The binder covers a broad, mostly helical face of a tetratricopeptide repeat protein from Gammaproteobacteria, where aromatic and aliphatic side chains lie among glutamates, asparagines and lysines. It is a 65-residue minibinder that lays two helices across this surface. Every structure and every effect on binding described here comes from computation rather than measurement.

Target sequence: NNLGAYYANGDGGVKNYQKAFEWFSKAAAQDNAEAKYYLGILYEEGYGVTQDYKKAFEWYSKAANQGNAEAQNNLGAMYALGQGVEQNYKKAFEWYSKAAEQGEVKAQNNLGAYYA

Starting design, the first baseline: SKTYEELSKDDQELIDVATELYMKQRAALVKALEETTSPEAKKAIENLIVNVFKTFVKLVELIRQ

In silico complex, binder last:
Amino acid sequence: NNLGAYYANGDGGVKNYQKAFEWFSKAAAQDNAEAKYYLGILYEEGYGVTQDYKKAFEWYSKAANQGNAEAQNNLGAMYALGQGVEQNYKKAFEWYSKAAEQGEVKAQNNLGAYYA
Amino acid sequence: SKTYEELSKDDQELIDVATELYMKQRAALVKALEETTSPEAKKAIENLIVNVFKTFVKLVELIRQ
């Protein structure tokens, strides 16, 4: 039974991705940075919504400003490539630097705790 | 917080979607790590792999409230 592959290949995510989009939207409205990051992913990939790099940029920007390191890294990449925003290497470097600063702190300990 | 089995079916499905998105993000980073030779770039990718997991865990904990 390959039910997981079925949901991953479903068009527009009527059952899974659309419900996730609605939930992440509600959580983001309550200022949850992780939900904002996941909304960025949904728009970047077109899961449950029409793919839209400008909307992905907007959601990643909100999560990045709240300190989400993955969003900061993705925002840097979007500035470097001019995806959803005008290309700007200076801003890309600034956002990459913010993400890198966070990646140095206690990352291995947290990973070990979850896998132990 | 509730165990997975104590959650509603809608919340279980939501966790399943978040897990799938996490696994896709992690897989892309692992592939990038395999293709990278610079020690500095490897360290940065390893840090992103850890952070993708942290973000996933925070989201799951919110769902489990």
């Amino acid at each position: 039974n390959n039910l997981g592959a079925y949901y991953a290949n479903g068009d527009g995510g009527v059952k899974n991705y659309q419900k996730a989009f609605e939930w992440f939207s509600k959580a983001a409205a309550q200022d949850n940075a992780e939900a904002k990051y996941y909304l960025g992913i949904l728009y970047e990939e077109g899961y449950g919504v029409t793919q839209d790099y400008k909307k992905a940029f907007e959601w990643y920007s909100k999560a990045a400003n709240q300190g989400n390191a993955e969003a900061q890294n993705n925002l840097g990449a979007m500035y470097a490539l001019g995806q959803g925003v005008e290309q700007n290497y200076k801003k890309a470097f600034e956002w990459y630097s913010k993400a890198a600063e966070q990646g140095e702190v206690k990352a291995q300990n947290n990973l070990g705790a979850y896998y132990a | 917080s509730k165990t997975y089995e104590e959650l509603s079916k809608d919340d279980q499905e939501l966790i399943d979607v978040a897990t799938e998105l996490y696994m896709k993000q992690r897989a892309a980073l692992v592939k990038a790590l395999e293709e990278t030779t610079s020690p500095e770039a490897k360290k940065a990718i390893e840090n992103l792999i850890v952070n993708v997991f942290k973000t996933f865990v925070k989201l799951v904990e919110l769902i489990r409230q």

The first trial, L21F, is predicted to bind worse. Leu21, on the binder's first helix, rests against the target's Tyr38, Leu42 and Tyr47. The variant cannot be placed reliably, so it is only an inference that a rigid ring fits this hydrophobic patch less well.

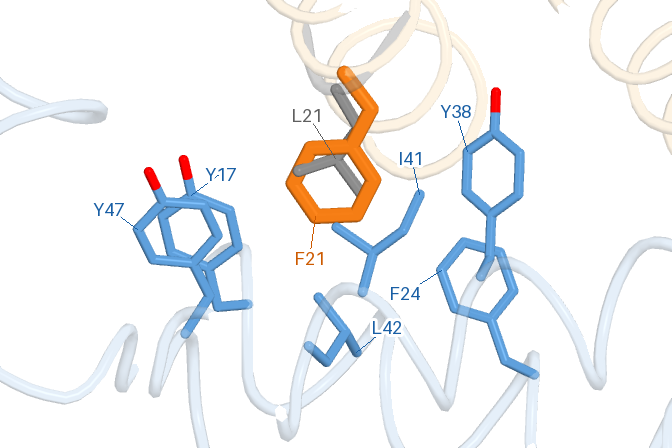
L21F laid onto the baseline pose, with the old side chain gray, the new one orange, and target residues including Tyr38, Leu42 and Tyr47 blue. In every panel, a dashed line is a polar contact in that particular model; only those that persist from model to model count as bonds in the text.

With K24V, one turn along, predicted affinity falls. The binder's Lys24 lies against target Tyr47, and a short, branched valine may not reach the ring, though no dependable pose confirms this.

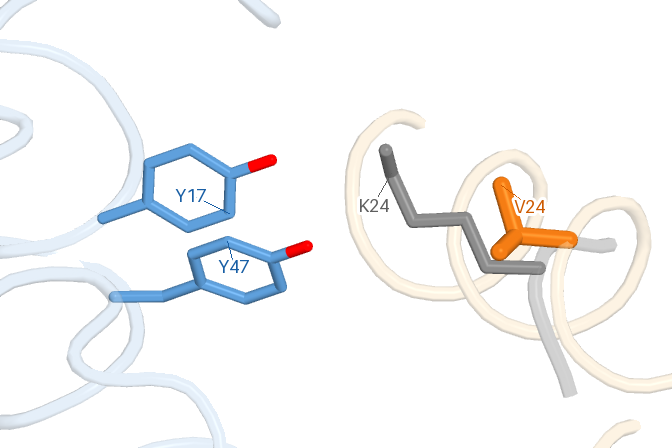
K24V overlaid on the baseline pose, near target Tyr17 and Tyr47.

Combining A18Y and T55D reduces predicted binding. Ala18, on the first helix, only grazes target Tyr38, while Thr55, on the second, touches target Glu34, Tyr37 and Tyr38 and hydrogen-bonds to Asn68 and Glu70. Aspartate between two glutamates would invite repulsion, but the pose is uncertain and either substitution could be responsible.

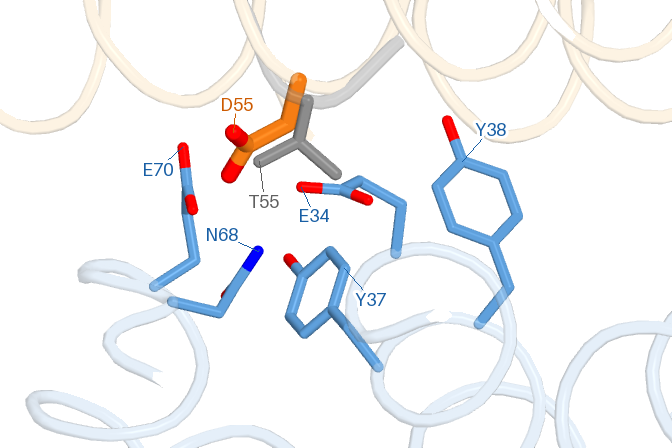
T55D overlaid on the baseline pose, among target Glu34, Asn68 and Glu70.

Predicted affinity is lower with I63F. Near the end of the second helix, Ile63 leans on target Trp23. Aromatic rings can stack, but this variant gives no trustworthy arrangement in which to judge that.

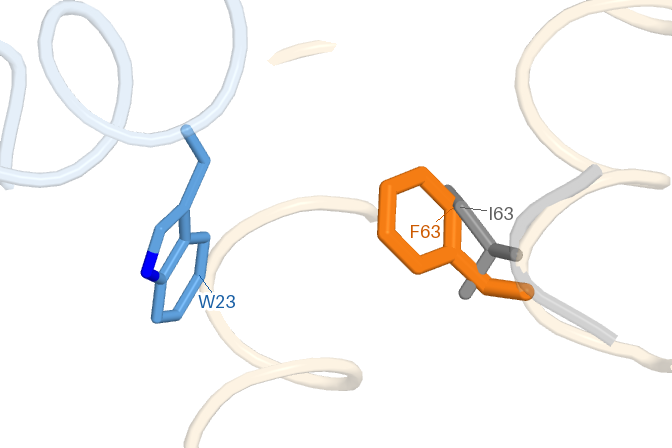
I63F beside target Trp23.

The pair L59Q and I63L is predicted to bind worse. The binder's Leu59 nestles among target Trp23, Phe24, Glu34, Ala35 and Tyr38, sharing Trp23 with Ile63. Burying a polar amide there seems costlier than exchanging isoleucine for leucine, but the two are not separated and the variant's placement is unresolved.

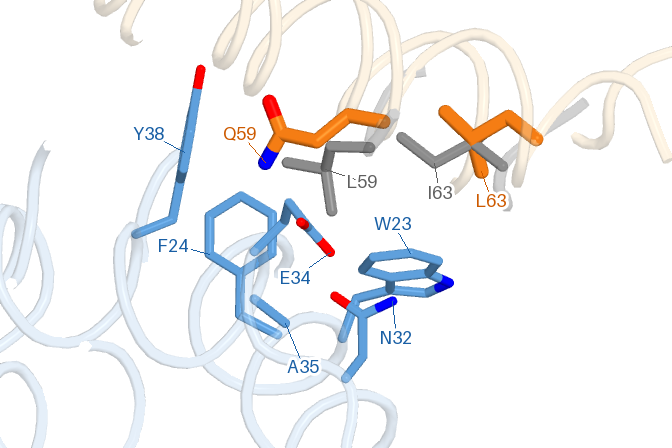
L59Q and I63L overlaid on the baseline pose, with target Trp23, Phe24 and Tyr38.

When V17W accompanies F53R, predicted affinity falls. Val17, on the first helix, meets target Asn16, Tyr17 and Ala20, and Phe53, on the second, meets Tyr114. Added bulk at one site or added charge at the other could hurt, and there is no reliable pose to distinguish them.

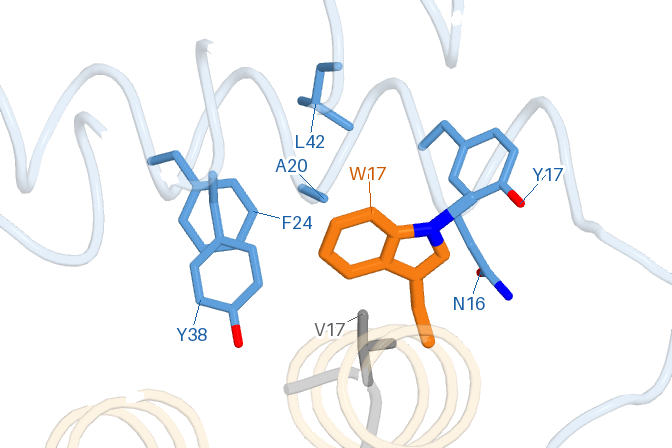
V17W near target Asn16, Tyr17 and Ala20.

The substitution A28K is predicted to bind far better and becomes the baseline. Ala28, on the first helix, has no lasting contact with the target, whereas lysine reaches Glu45 and forms a salt bridge. This new pairing apparently outweighs the loss of another, between binder Glu13 and target Lys19.

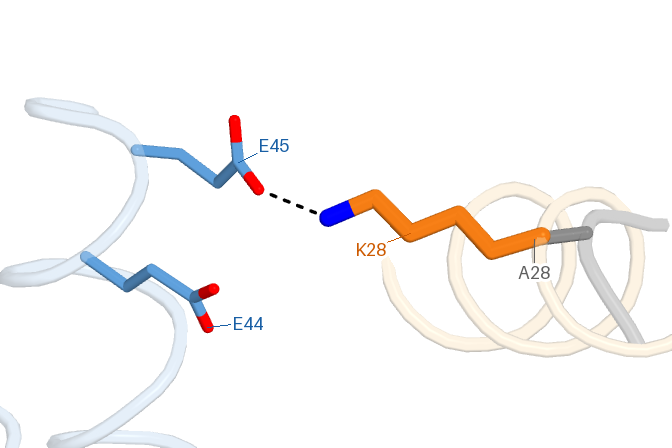
A28K with target Glu44 and Glu45.

With T55H and F56V together, predicted binding is greatly reduced. On the second helix, Thr55 has its hydrogen bonds to target Asn68 and Glu70, while Phe56 just brushes Tyr38. Histidine may be too large for the threonine site, or removing the phenyl ring may loosen the binder itself. No credible pose emerges to settle the matter.

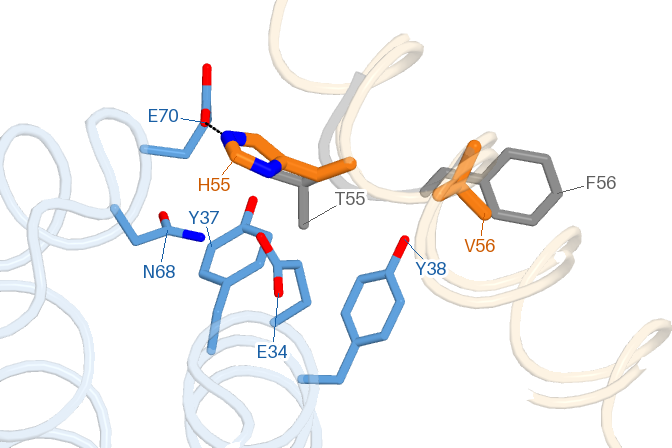
T55H and F56V with target Tyr38, Asn68 and Glu70.

Predicted affinity rises sharply with L14V, which is carried forward. Leu14, on the first helix, contacts target Ala20, Trp23 and Phe24, and valine keeps these while adding Lys19. The binder shifts, bringing its Asp10 against target Lys19, its Leu21 against Ile41, and its Gln25 into a hydrogen bond with Tyr37. The smaller side chain plausibly lets the whole helix seat better.

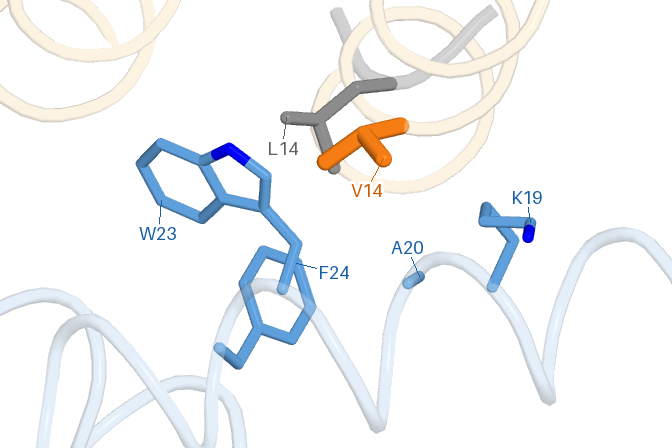
L14V among target Lys19, Ala20, Trp23 and Phe24.

Making N51S and V52A together improves predicted binding, and both join the baseline. On the second helix, Asn51 touches target Ala69, whereas serine hydrogen-bonds to Glu70. Alanine preserves valine's packing and backbone hydrogen bond with Glu70. Elsewhere, binder Asp16 meets target Lys15, and binder Gln25 gains a hydrogen bond to Asn74. The serine hydroxyl is an attractive explanation, but the credit belongs to the pair.

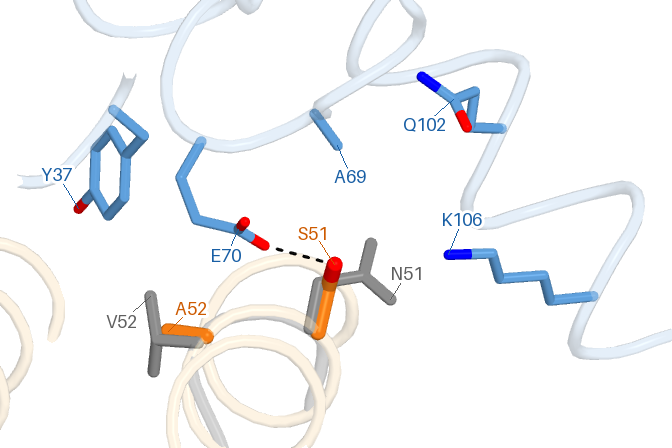
N51S and V52A near target Ala69 and Glu70.

The K28N variant is predicted to bind worse than this baseline. Shorter and neutral, asparagine loses the salt bridge to target Glu45 and finds no stable partner, which probably explains the decline. Binder Ala18 gains contact with target Tyr38, while the bond from binder Gln25 to Asn74 disappears.

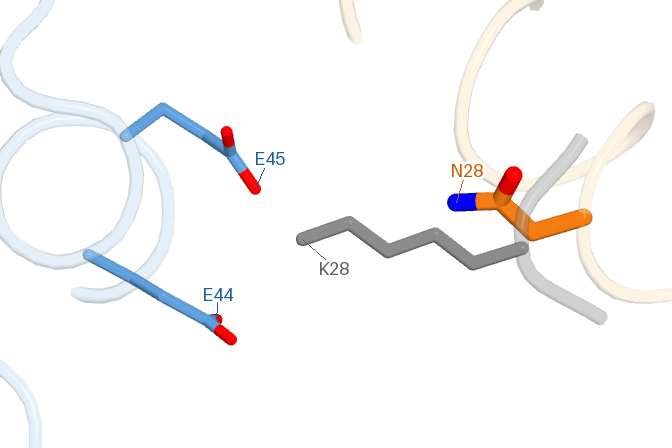
K28N with target Glu44 and Glu45.

For L48H, predicted affinity is much lower. Leu48, on the second helix, sits against target Ala69 and Asn73. Histidine keeps Asn73 and hydrogen-bonds to Glu70, but the binder moves: its Gln25 loses hydrogen bonds to target Tyr37 and Asn74, and its Asn47 loses one to the Gly103 backbone. New contacts from binder Tyr4 to target Tyr6 and binder Lys24 to target Tyr47 evidently do not compensate.

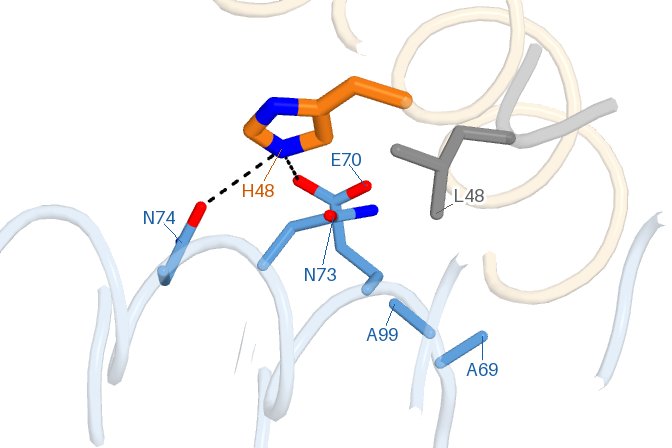
L48H among target Ala69, Glu70 and Asn73.

Pairing V17A with I63K greatly reduces predicted binding. The binder's Val17 now contacts target Lys15, Tyr17 and Ala20, whereas alanine touches Asn16 and Tyr17. Lys63 still lies on target Trp23. The pose changes, restoring binder Glu13's salt bridge to Lys19 but costing contacts with target Asn16, Ile41 and Tyr37 from binder Glu13, Leu21 and Gln25, respectively. Both substitutions reduce hydrophobic character, and either could unseat the binder.

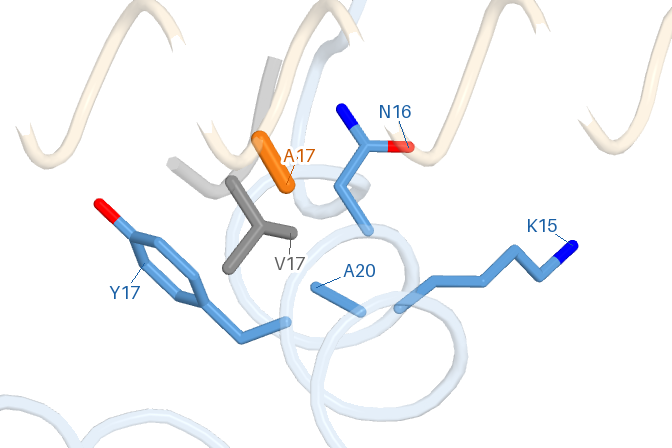
V17A with target Lys15, Asn16, Tyr17 and Ala20.

With V17W and Q25L, predicted affinity falls steeply. Leucine cannot make the hydrogen bonds that binder Gln25 offers target Tyr37 and Asn74, and tryptophan may crowd the valine site by target Ala20. The variant has no well-defined pose, and because V17W is not tried alone, its share is unknown.

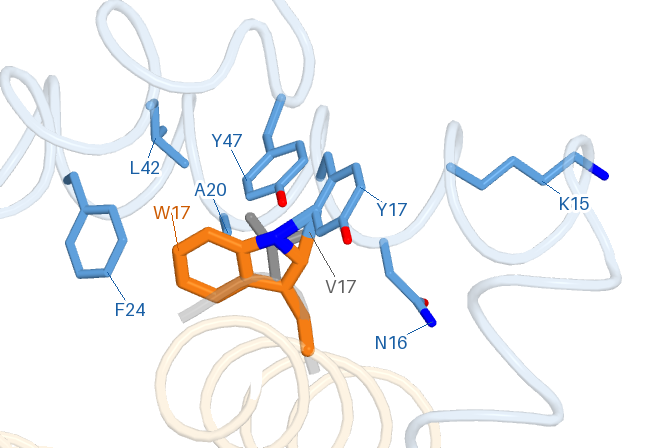
V17W near target Lys15, Tyr17 and Ala20.

Predicted binding is essentially unchanged by A52L, so the baseline keeps alanine. Leucine retains the packing and backbone hydrogen bond with target Glu70 and also reaches Tyr37, while binder Thr55 loses Tyr37 and binder Gln25 loses Asn74. A bond made through the backbone may explain why side-chain size matters little here.

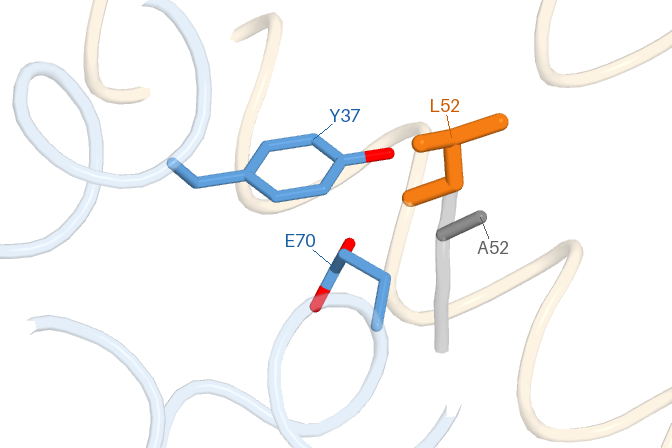
A52L beside target Tyr37 and Glu70.

The S51Y variant is predicted to bind worse. Tyrosine gives up serine's hydrogen bond to target Glu70, instead touching Ala69 and Gln102 and bonding to the Gln102 backbone. Binder Ala18 and Thr55 gain contact with target Tyr38, and binder Gln25 loses Asn74. A small hydroxyl paired with a carboxylate seems worth more than the extra packing.

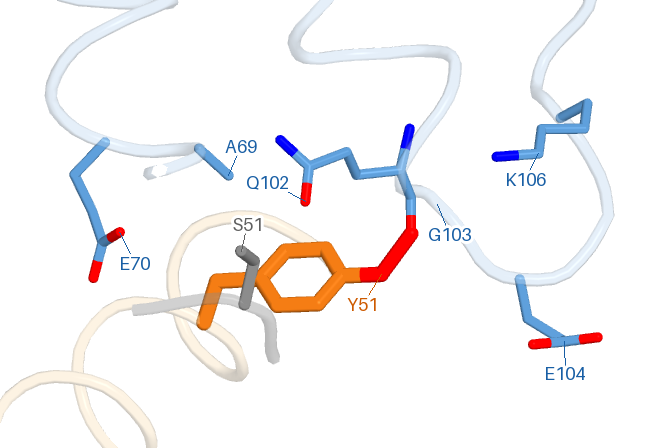
S51Y with target Ala69, Glu70 and Gln102.

With L48F, predicted binding is strongly reduced. Phenylalanine keeps target Asn73 but loses Ala69, and the binder is displaced. Its Gln25 no longer bonds to Tyr37 or Asn74, and its Lys54 approaches the like charge of target Lys106. Since histidine also disturbs the pose, ring shape is a likelier problem here than polarity.

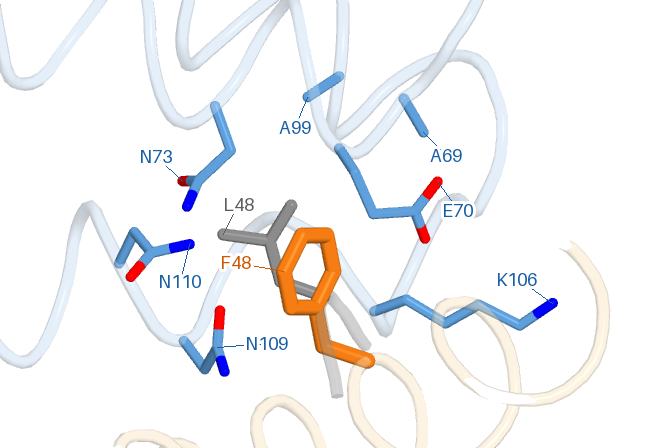
L48F near target Ala69, Asn73 and Lys106.

Together, K28Q and L29G are predicted to bind far worse. Glutamine forfeits the salt bridge to target Glu45, and glycine removes a marginal contact with Asn73 and may destabilize the first helix. That helix also loses packing at target Ile41, Leu42 and Tyr47, despite new contacts with Tyr37 and Tyr38 and a hydrogen bond to Tyr47. The two contributions cannot be separated.

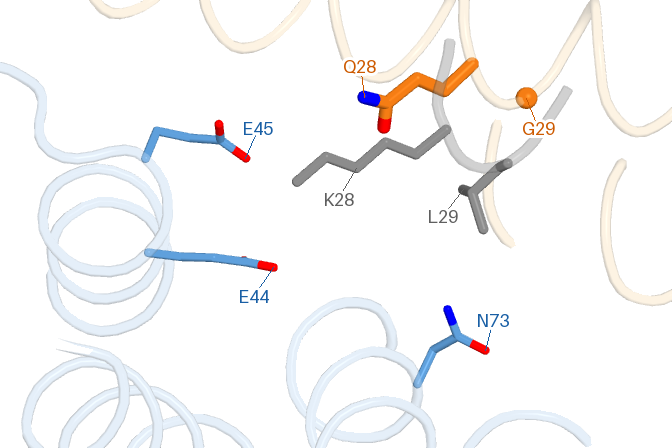
K28Q and L29G with target Glu44, Glu45 and Asn73.

Predicted affinity is lower with K28D. Aspartate carries the same charge as target Glu45 and makes no persistent contact in place of the salt bridge. Binder Ala18 gains Tyr38, but the first helix loses interactions with target Lys15, Asn16 and Tyr47. As with asparagine, the missing long, positive side chain is the probable cause.

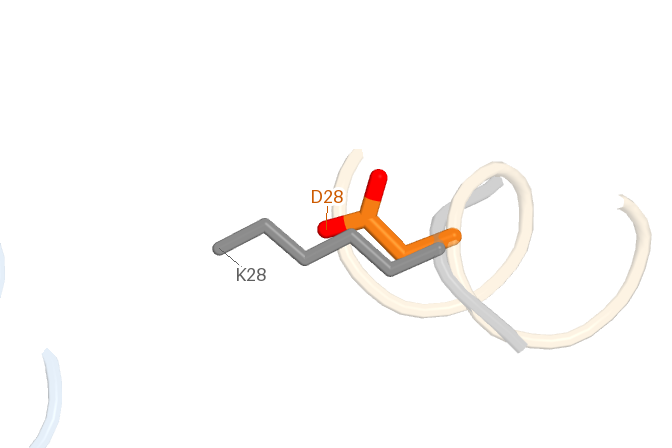
K28D, with the baseline binder laid onto the variant's pose and no target residue near enough to draw.

The best design overall carries L14V, A28K, N51S and V52A. It is predicted to bind far better than the starting design, and its interface is modelled with confidence.

Final sequence: SKTYEELSKDDQEVIDVATELYMKQRAKLVKALEETTSPEAKKAIENLIVSAFKTFVKLVELIRQ

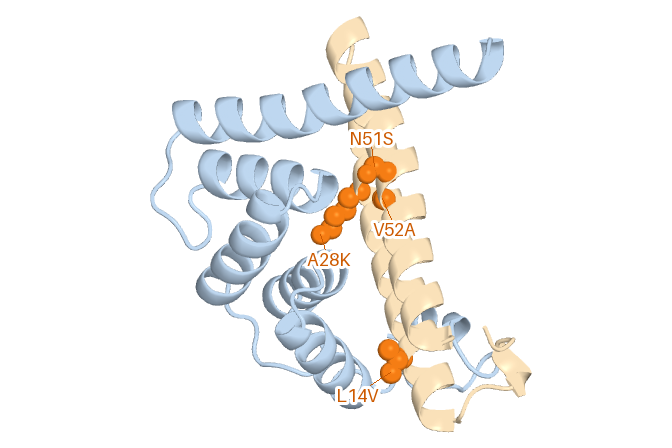
The final complex, with the target pale blue, the binder pale orange, and side chains that differ from the start as orange spheres.

Against this target, the predictions favor modest aliphatic side chains on the hydrophobic surface: binder Val14 at target Ala20 and Trp23, Val17 at Tyr17 and Ala20, Leu21 among Tyr38, Ile41, Leu42 and Tyr47, and Leu59 and Ile63 around Trp23. Binder Leu48 likewise suits target Ala69 and Asn73. Among the binder's polar residues, they favor a long, positive side chain at 28 for target Glu45, an amide at 25 for Tyr37 and Asn74, and small hydroxyls at 51 and 55 for Glu70. Position 52 accepts alanine or leucine. The preferences at 17, 25, 55 and 59 are less certain, since they rest on paired substitutions.

The predictions disfavor rings at binder positions 21, 48, 51 and 63, valine in place of Lys24, and neutral or acidic residues at 28. Above all, they favor side chains that let both helices stay seated, because a new local contact can come at the expense of hydrogen bonds elsewhere in the interface.